Side-chain substitutions in a minibinder against RsfS

The target is the bacterial ribosomal silencing factor RsfS, which keeps the large and small ribosomal subunits from joining.

Target sequence: MQEKTIEPKALAEKIVTILDLHKAGGIKLLHTEEKTTLADYFIICTGNSSTQTKGFADEVEYRLGLEGITPLHTEGYESSTWVLVDYGCVVVHIFNAETRRFYNLEKLWHEAEEVDISALLTEN

The site combines an exposed stretch of β-sheet, neighbouring loops and a helix near the C-terminus. The binder is a three-helix protein of 84 residues that faces it with helices 1 and 2.

Starting binder sequence: SAEEKEEFRISLFKELLEEAKGFARKNGIYKSEMLKDFVKGYAELSADPDLSKEEFEKKQKKAFKEIMKELLREAEERERRARQ

The two are predicted to dock like this:
């Protein structure tokens, strides 16, 4: 009997799709599996307000929750400058623009492969 | 050069982060929020362009150690309450 599990990449792409549907800015997907033990993928995006940033975390948790997928931990929701949603194999980083620029996670993991998500993004 | 300093600092950060995660997992105290603490500490030190390679290394190792001490103290307190 095969257990119902979701592949890390499939989970990451599902989260990217949810974030894009809700107009998250600058969505980036990093394949970090061989560069850190923290996760297989990092997802990084930007919200334009505290309300929008909280909303992104809410929608990701809600939509995945309908499929029985819940985060191990959510951090920084209240302050909304950097919300971290940890799904184990995938970690989602939702920043406001200033905070994203300051901490610059992309630079810290610049050697990680940036996954091409253009097929997952909508232009509308 | 500024590029060589940055490469060193990033390499050191990632080395220390993996060691801290290993320690935290071994001791059952790992939390996702420790990533944020380490990144914030790195960013604060990196904002000072005048730190030498040795000063940066020393300060970063100290900051990591203090974060790990706090995580361990919280875990010990949690366990002490559970025994009551």
């Amino acid at each position: 009997m095969q257990e119902k599990t979701i592949e890390p990449k499939a989970l990451a792409e599902k989260i990217v799709t949810i974030l894009d549907l809700h107009k998250a800015g600058g969505i980036k997907l990093l394949h970090t599996e061989e560069k850190t033990t923290l996760a297989d993928y990092f997802i990084i995006c930007t919200g334009n307000s505290s309300t929008q940033t909280k909303g992104f975390a809410d929608e990701v948790e809600y939509r995945l929750g309908l499929e029985g997928i819940t985060p191990l931990h959510t951090e920084g929701y209240e302050s909304s400058t950097w919300v971290l949603v940890d799904y184990g194999c995938v970690v989602v980083h939702i920043f406001n623009a200033e905070t994203r620029r300051f901490y610059n996670l992309e630079k810290l993991w610049h050697e990680a492969e940036e996954v091409d998500i253009s097929a997952l993004l909508t232009e509308n | 050069s500024a590029e060589e300093k940055e490469e060193f600092r990033i390499s050191l950060f990632k080395e220390l982060l993996e060691e801290a995660k290993g320690f935290a997992r071994k001791n059952g105290i790992y939390k996702s929020e420790m990533l944020k603490d380490f990144v914030k500490g790195y960013a604060e030190l990196s904002a000072d362009p005048d730190l030498s390679k040795e000063e940066f290394e020393k300060k970063q190792k100290k900051a990591f150690k203090e974060i790990m001490k706090e995580l361990l103290r919280e875990a010990e307190e949690r366990e002490r309450r559970a025994r009551q």

On the target, the sheet presents F42, W82 and L84 beside the polar H73, E75 and D86. The helix supplies F102, Y103 and L108, while loops add T36, T37, L38, W109 and E111. All structures and binding effects here, however reasonable they look, are computed rather than measured. Each trial modifies the baseline, the best design so far, and is compared with it.

1. With K36W, the modelled interface deteriorates sharply. The lysine on binder helix 2 lies against target E75, W82 and L84 and hydrogen bonds to the W82 backbone. Tryptophan loses that bond and reaches toward target L38, F42 and H93, while binder L35 loses its contact with L38. The indole may be intruding on space its neighbours use.

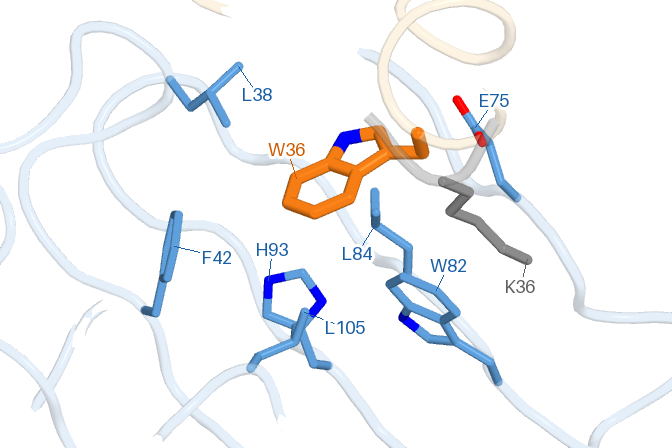
K36W, with the old side chain gray, the new one orange, and target residues including L38, F42, W82 and L84 blue. Dashes in these pictures mark polar contacts in a single prediction; the description keeps to bonds found in a majority of the models.

2. I10V+L35K ranks far worse. On helix 1, valine keeps the isoleucine's contact with target L108. On helix 2, the new lysine meets target F42 where leucine met L38, and the binder shifts, its E18 losing hydrogen bonds to target T37. A charge on a hydrophobic surface is the likelier culprit, although the two substitutions are not separated.

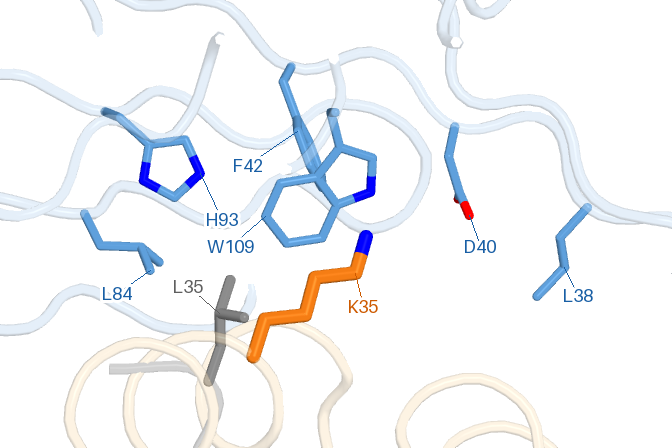
L35K among target L38, F42, L84 and W109.

3. L72K is predicted to boost binding and becomes the baseline. This position lies on binder helix 3, and neither leucine nor lysine makes a lasting contact with the target, so the interface offers no explanation for the gain.

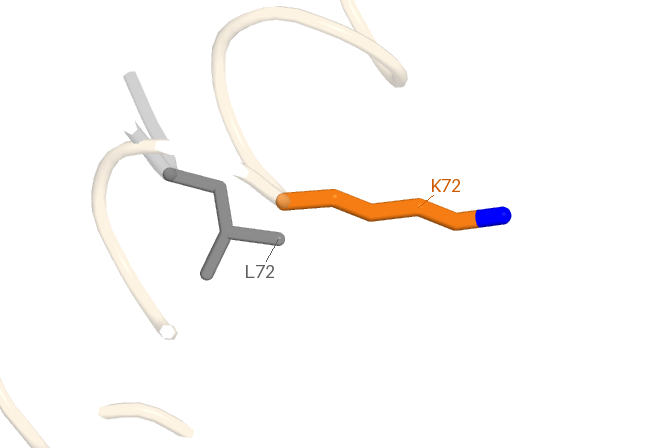
L72K, with no target residue near enough to draw.

4. E18R+Y30R outperforms the baseline in silico, and both are carried forward. On helix 1, R18 gives up the glutamate's hydrogen bonds to target T36 and T37 and only grazes that loop. In the binder's own loop, Y30 rested on target L38, whereas R30 hydrogen bonds to target H73. Binder K31 now bonds to the L38 backbone and forms a salt bridge with target D86. This new polar network plausibly outweighs the lost bonds.

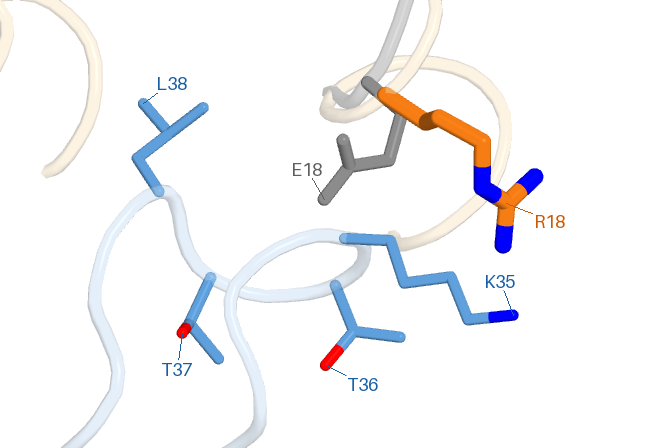
E18R beside target K35, T36, T37 and L38.

5. The predicted effect of K14E+A43E is strongly negative, and the binder can no longer be placed reliably. In the baseline, K14 on helix 1 bonds to the target L108 backbone and pairs with E111, while A43 on helix 2 sits against target F102 and Y103. One glutamate would face a like charge and the other would crowd aromatic rings, so either could be responsible.

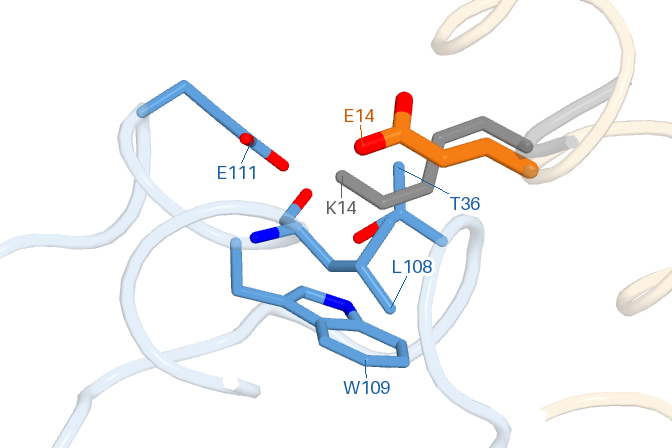
K14E laid onto the earlier design's pose, near target T36, L108, W109 and E111.

6. R30K+Y42W ranks worse. Lysine in the binder loop still touches target H73 but lacks the arginine's hydrogen bond. On helix 2, tryptophan meets target L108 just as tyrosine did, adding bulk without a new partner. The missing bond is a reasonable suspect, though the larger ring may also carry a cost.

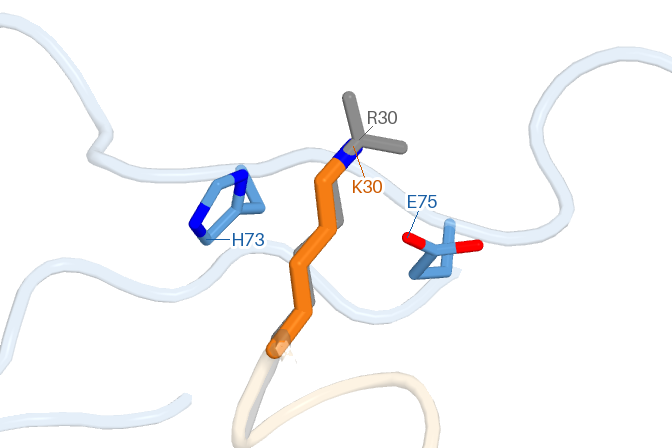
R30K beside target H73 and E75.

7. E33Y+K36L is predicted to diminish binding greatly. On helix 2, Y33 removes a negative charge near target E75 and leans on H73. Binder L36 still covers target W82 and L84 but cannot bond to the W82 backbone, and binder K31 loses its salt bridge to target D86. Disturbance of these polar contacts may explain the drop, but neither substitution can be blamed alone.

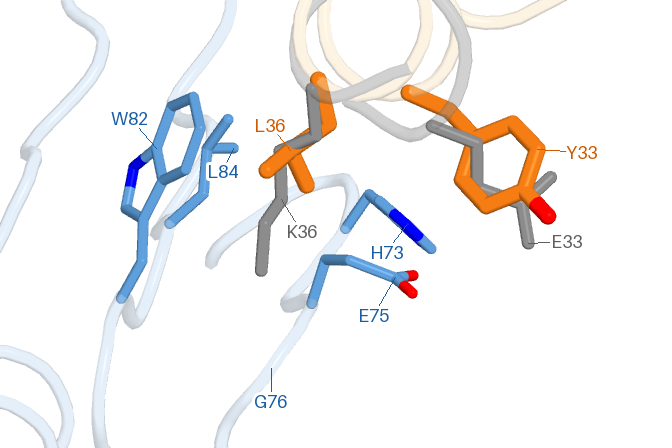
E33Y+K36L with target H73, E75, W82 and L84.

8. With F38M+E74R the modelled interface improves, and the pair joins the baseline. Neither binder position, 38 on helix 2 or 74 on helix 3, holds a persistent target contact before or after. Binder S32 loses its contact with target L84, which hardly explains a gain. An effect within the binder's own fold is possible.

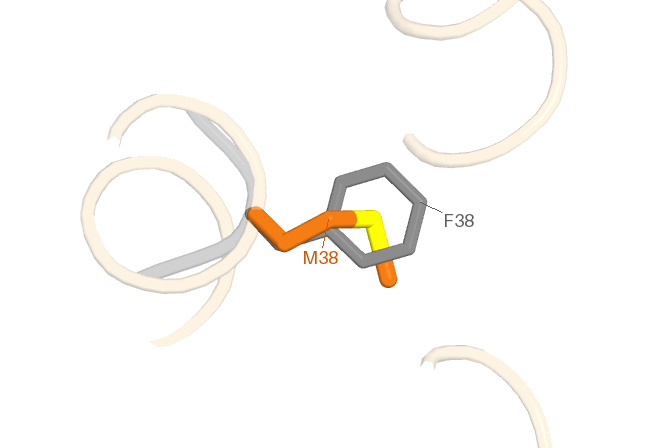
F38M, with no target residue close enough to show.

9. E33R+L35W underperforms by a wide margin in silico. Locally, both helix 2 changes look attractive: R33 turns a repulsion with target E75 into a salt bridge, and W35 adds target W82, H93 and L105 to the leucine's partners, L38, F42, L84 and W109. However, binder R30 loses its hydrogen bond to target H73, and binder K31 its bond to the L38 backbone. The larger side chains may gain their contacts by unseating these neighbours.

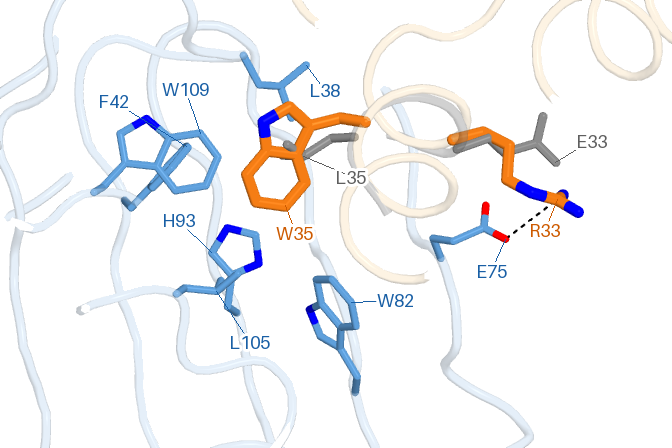
E33R+L35W amid target L38, F42, E75, W82 and W109.

10. S32Y ranks far worse. The serine, early in helix 2, hydrogen bonds to target E75. Tyrosine instead spreads across target L38, L84, D86 and V91, and the bonds from binder R30 and K31 to target H73 and D86 disappear. This single substitution suggests that a large ring here cannot coexist with the surrounding polar network.

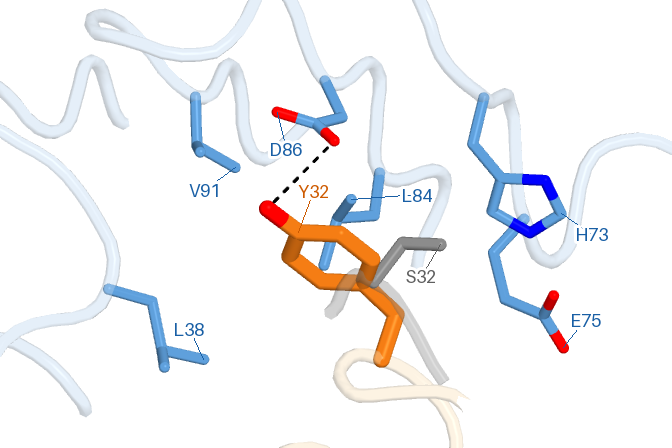
S32Y with target L38, E75, L84, D86 and V91.

11. For F13L, the predicted effect is negative. Phenylalanine on helix 1 spans target L108 and W109, whereas leucine reaches only L108. Binder S32 also loses its bond to target E75, and binder L35 its contact with target L38. Hydrophobicity alone seems insufficient without the reach of the ring.

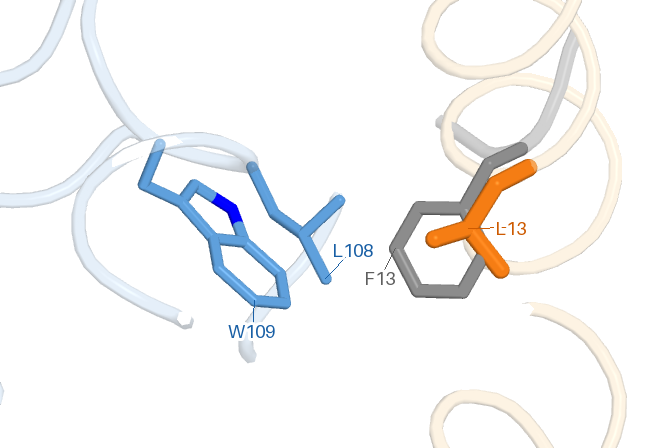
F13L against target L108 and W109.

12. R18I leaves predicted binding about unchanged, so the baseline keeps arginine. R18 on helix 1 lies against target T36, while isoleucine finds no regular partner. That contact apparently contributes little, which points to Y30R as the more probable source of the gain in trial 4.

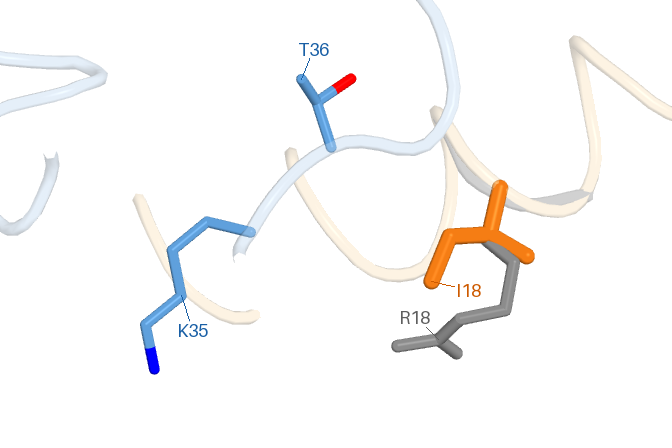
R18I near target K35 and T36.

13. K14R+K36Y ranks level with the baseline and is not adopted. Binder R14 no longer lies against target T36 and W109, but preserves the bond to the L108 backbone and the salt bridge with E111. Binder Y36 keeps the lysine's bond to the target W82 backbone and adds contacts with E75, G76 and L84. Position 36 can evidently accommodate a ring, at least in this pairing.

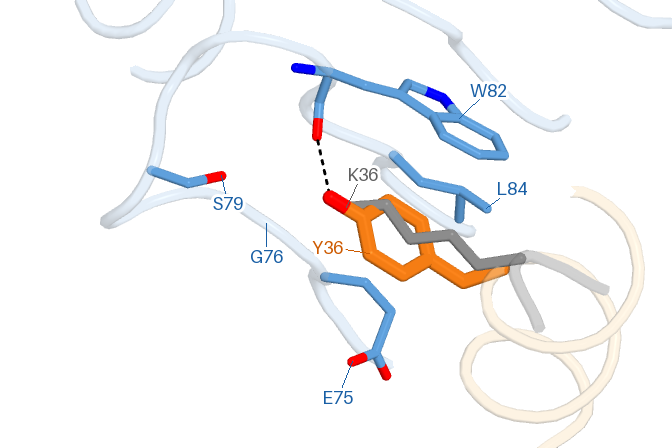
K36Y beside target E75, G76, W82 and L84.

14. E33A is predicted to diminish binding. Alanine removes the like charge beside target E75 and scarcely reaches that residue. Yet binder R30 loses its bond to target H73, and binder K31 its links to target D86 and the L38 backbone. The glutamate may help to position these basic neighbours, which would outweigh the apparent repulsion.

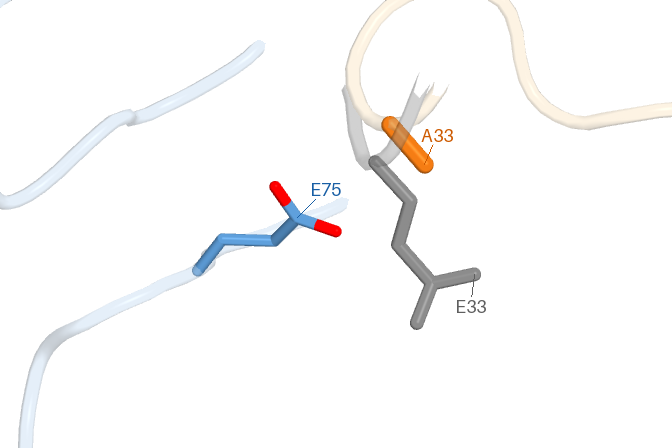
E33A opposite target E75.

15. The predicted effect of R18E+K36M is neutral, and the baseline stands. Binder E18 trades the arginine's contact with target T36 for a hydrogen bond to T37. Methionine lies along target E75, W82 and L84 without the lysine's backbone bond. That bond therefore looks dispensable when a flexible chain covers the same surface, although E18 could be compensating.

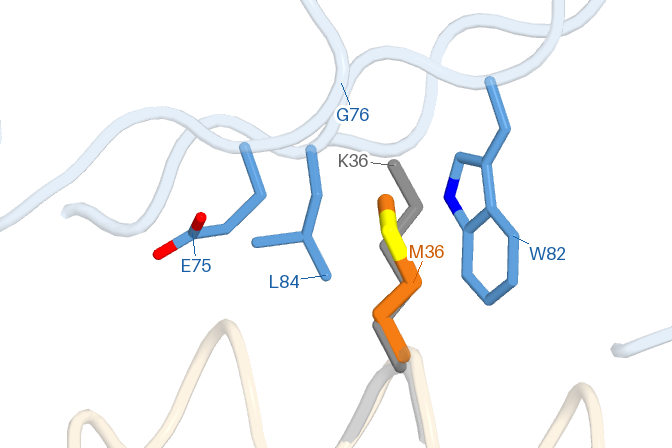
K36M along target E75, G76, W82 and L84.

16. K21R+K31Y underperforms in silico. On helix 1, R21 keeps the contact with target L38 and adds a bond to the T37 backbone. At the start of helix 2, Y31 also touches L38 but forfeits the lysine's salt bridge to target D86 and its bonds to the L38 and G88 backbones. Binder R30 loses its bond to target H73 too, and these losses probably exceed the gains.

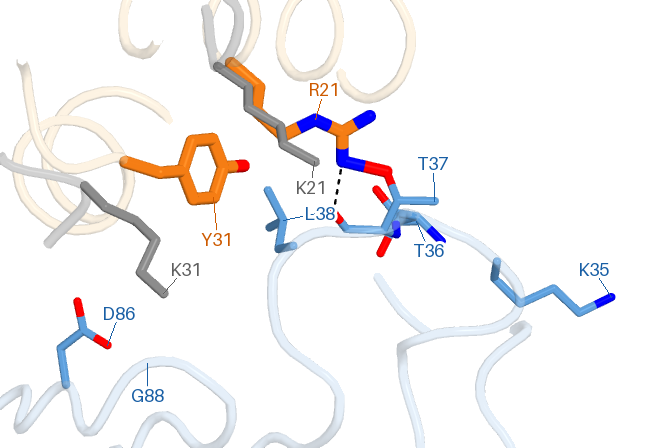
K21R+K31Y with target T37, L38, D86 and G88.

17. M34D+A43T ranks far worse, leaving no dependable model of the complex. In the baseline, both helix 2 positions meet hydrophobic surface: M34 touches target L38, and A43 fits against target F102 and Y103. Aspartate would put a charge beside the leucine, and branched threonine may be too bulky for the rings. Either or both could account for the loss.

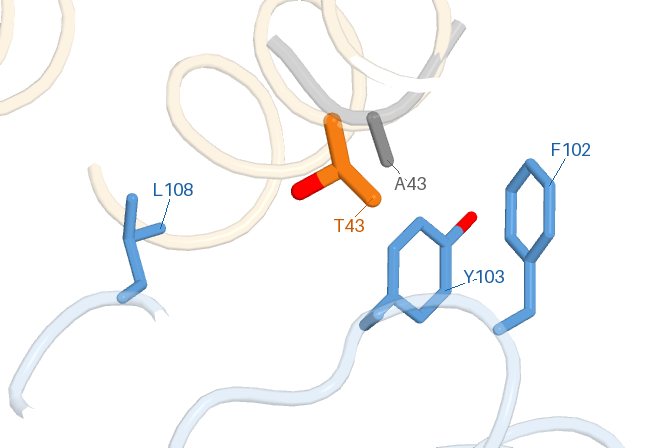
A43T laid onto the earlier design's pose, near target F102, Y103 and L108.

The best design overall is the baseline from trial 8, which carries E18R+Y30R+F38M+L72K+E74R and ranks far better than the start.

Final binder sequence: SAEEKEEFRISLFKELLREAKGFARKNGIRKSEMLKDMVKGYAELSADPDLSKEEFEKKQKKAFKEIMKELKRRAEERERRARQ

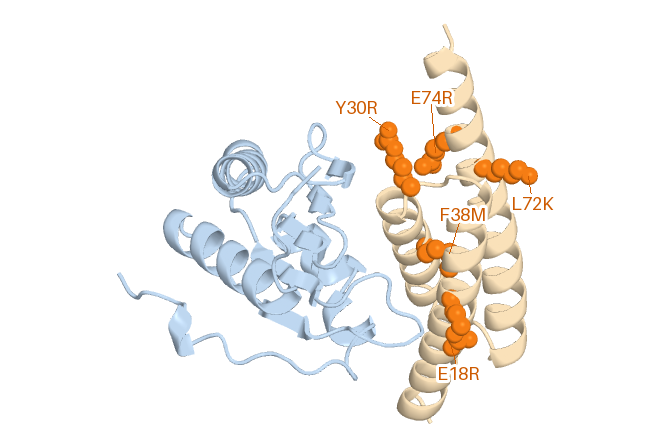
The whole final complex, with the target pale blue, the binder pale orange, and side chains that differ from the start as orange spheres.

The predictions favor a closely fitted hydrophobic centre. Binder F13 spans target L108 and W109, binder L35 sits among target L38, F42, L84 and W109, and the small binder A43 meets target F102 and Y103. Binder M34 and the untested V39 complete that surface. Around it, they favor binder R30 at target H73, K31 at target D86, a small polar S32 at target E75, and a basic residue at position 14 facing target E111. Binder E33 is worth keeping despite the nearby like charge, as are K72 and the M38 and R74 pair outside the interface.

Binder position 18 is permissive, and position 36 accepts lysine or, in the pairings tried, tyrosine or methionine. The variants to avoid are those that put charge on the hydrophobic centre, tryptophan at binder position 35 or 36, or tyrosine at 32. In these models, extra contacts do not pay when they cost R30 and K31 their bonds to the target.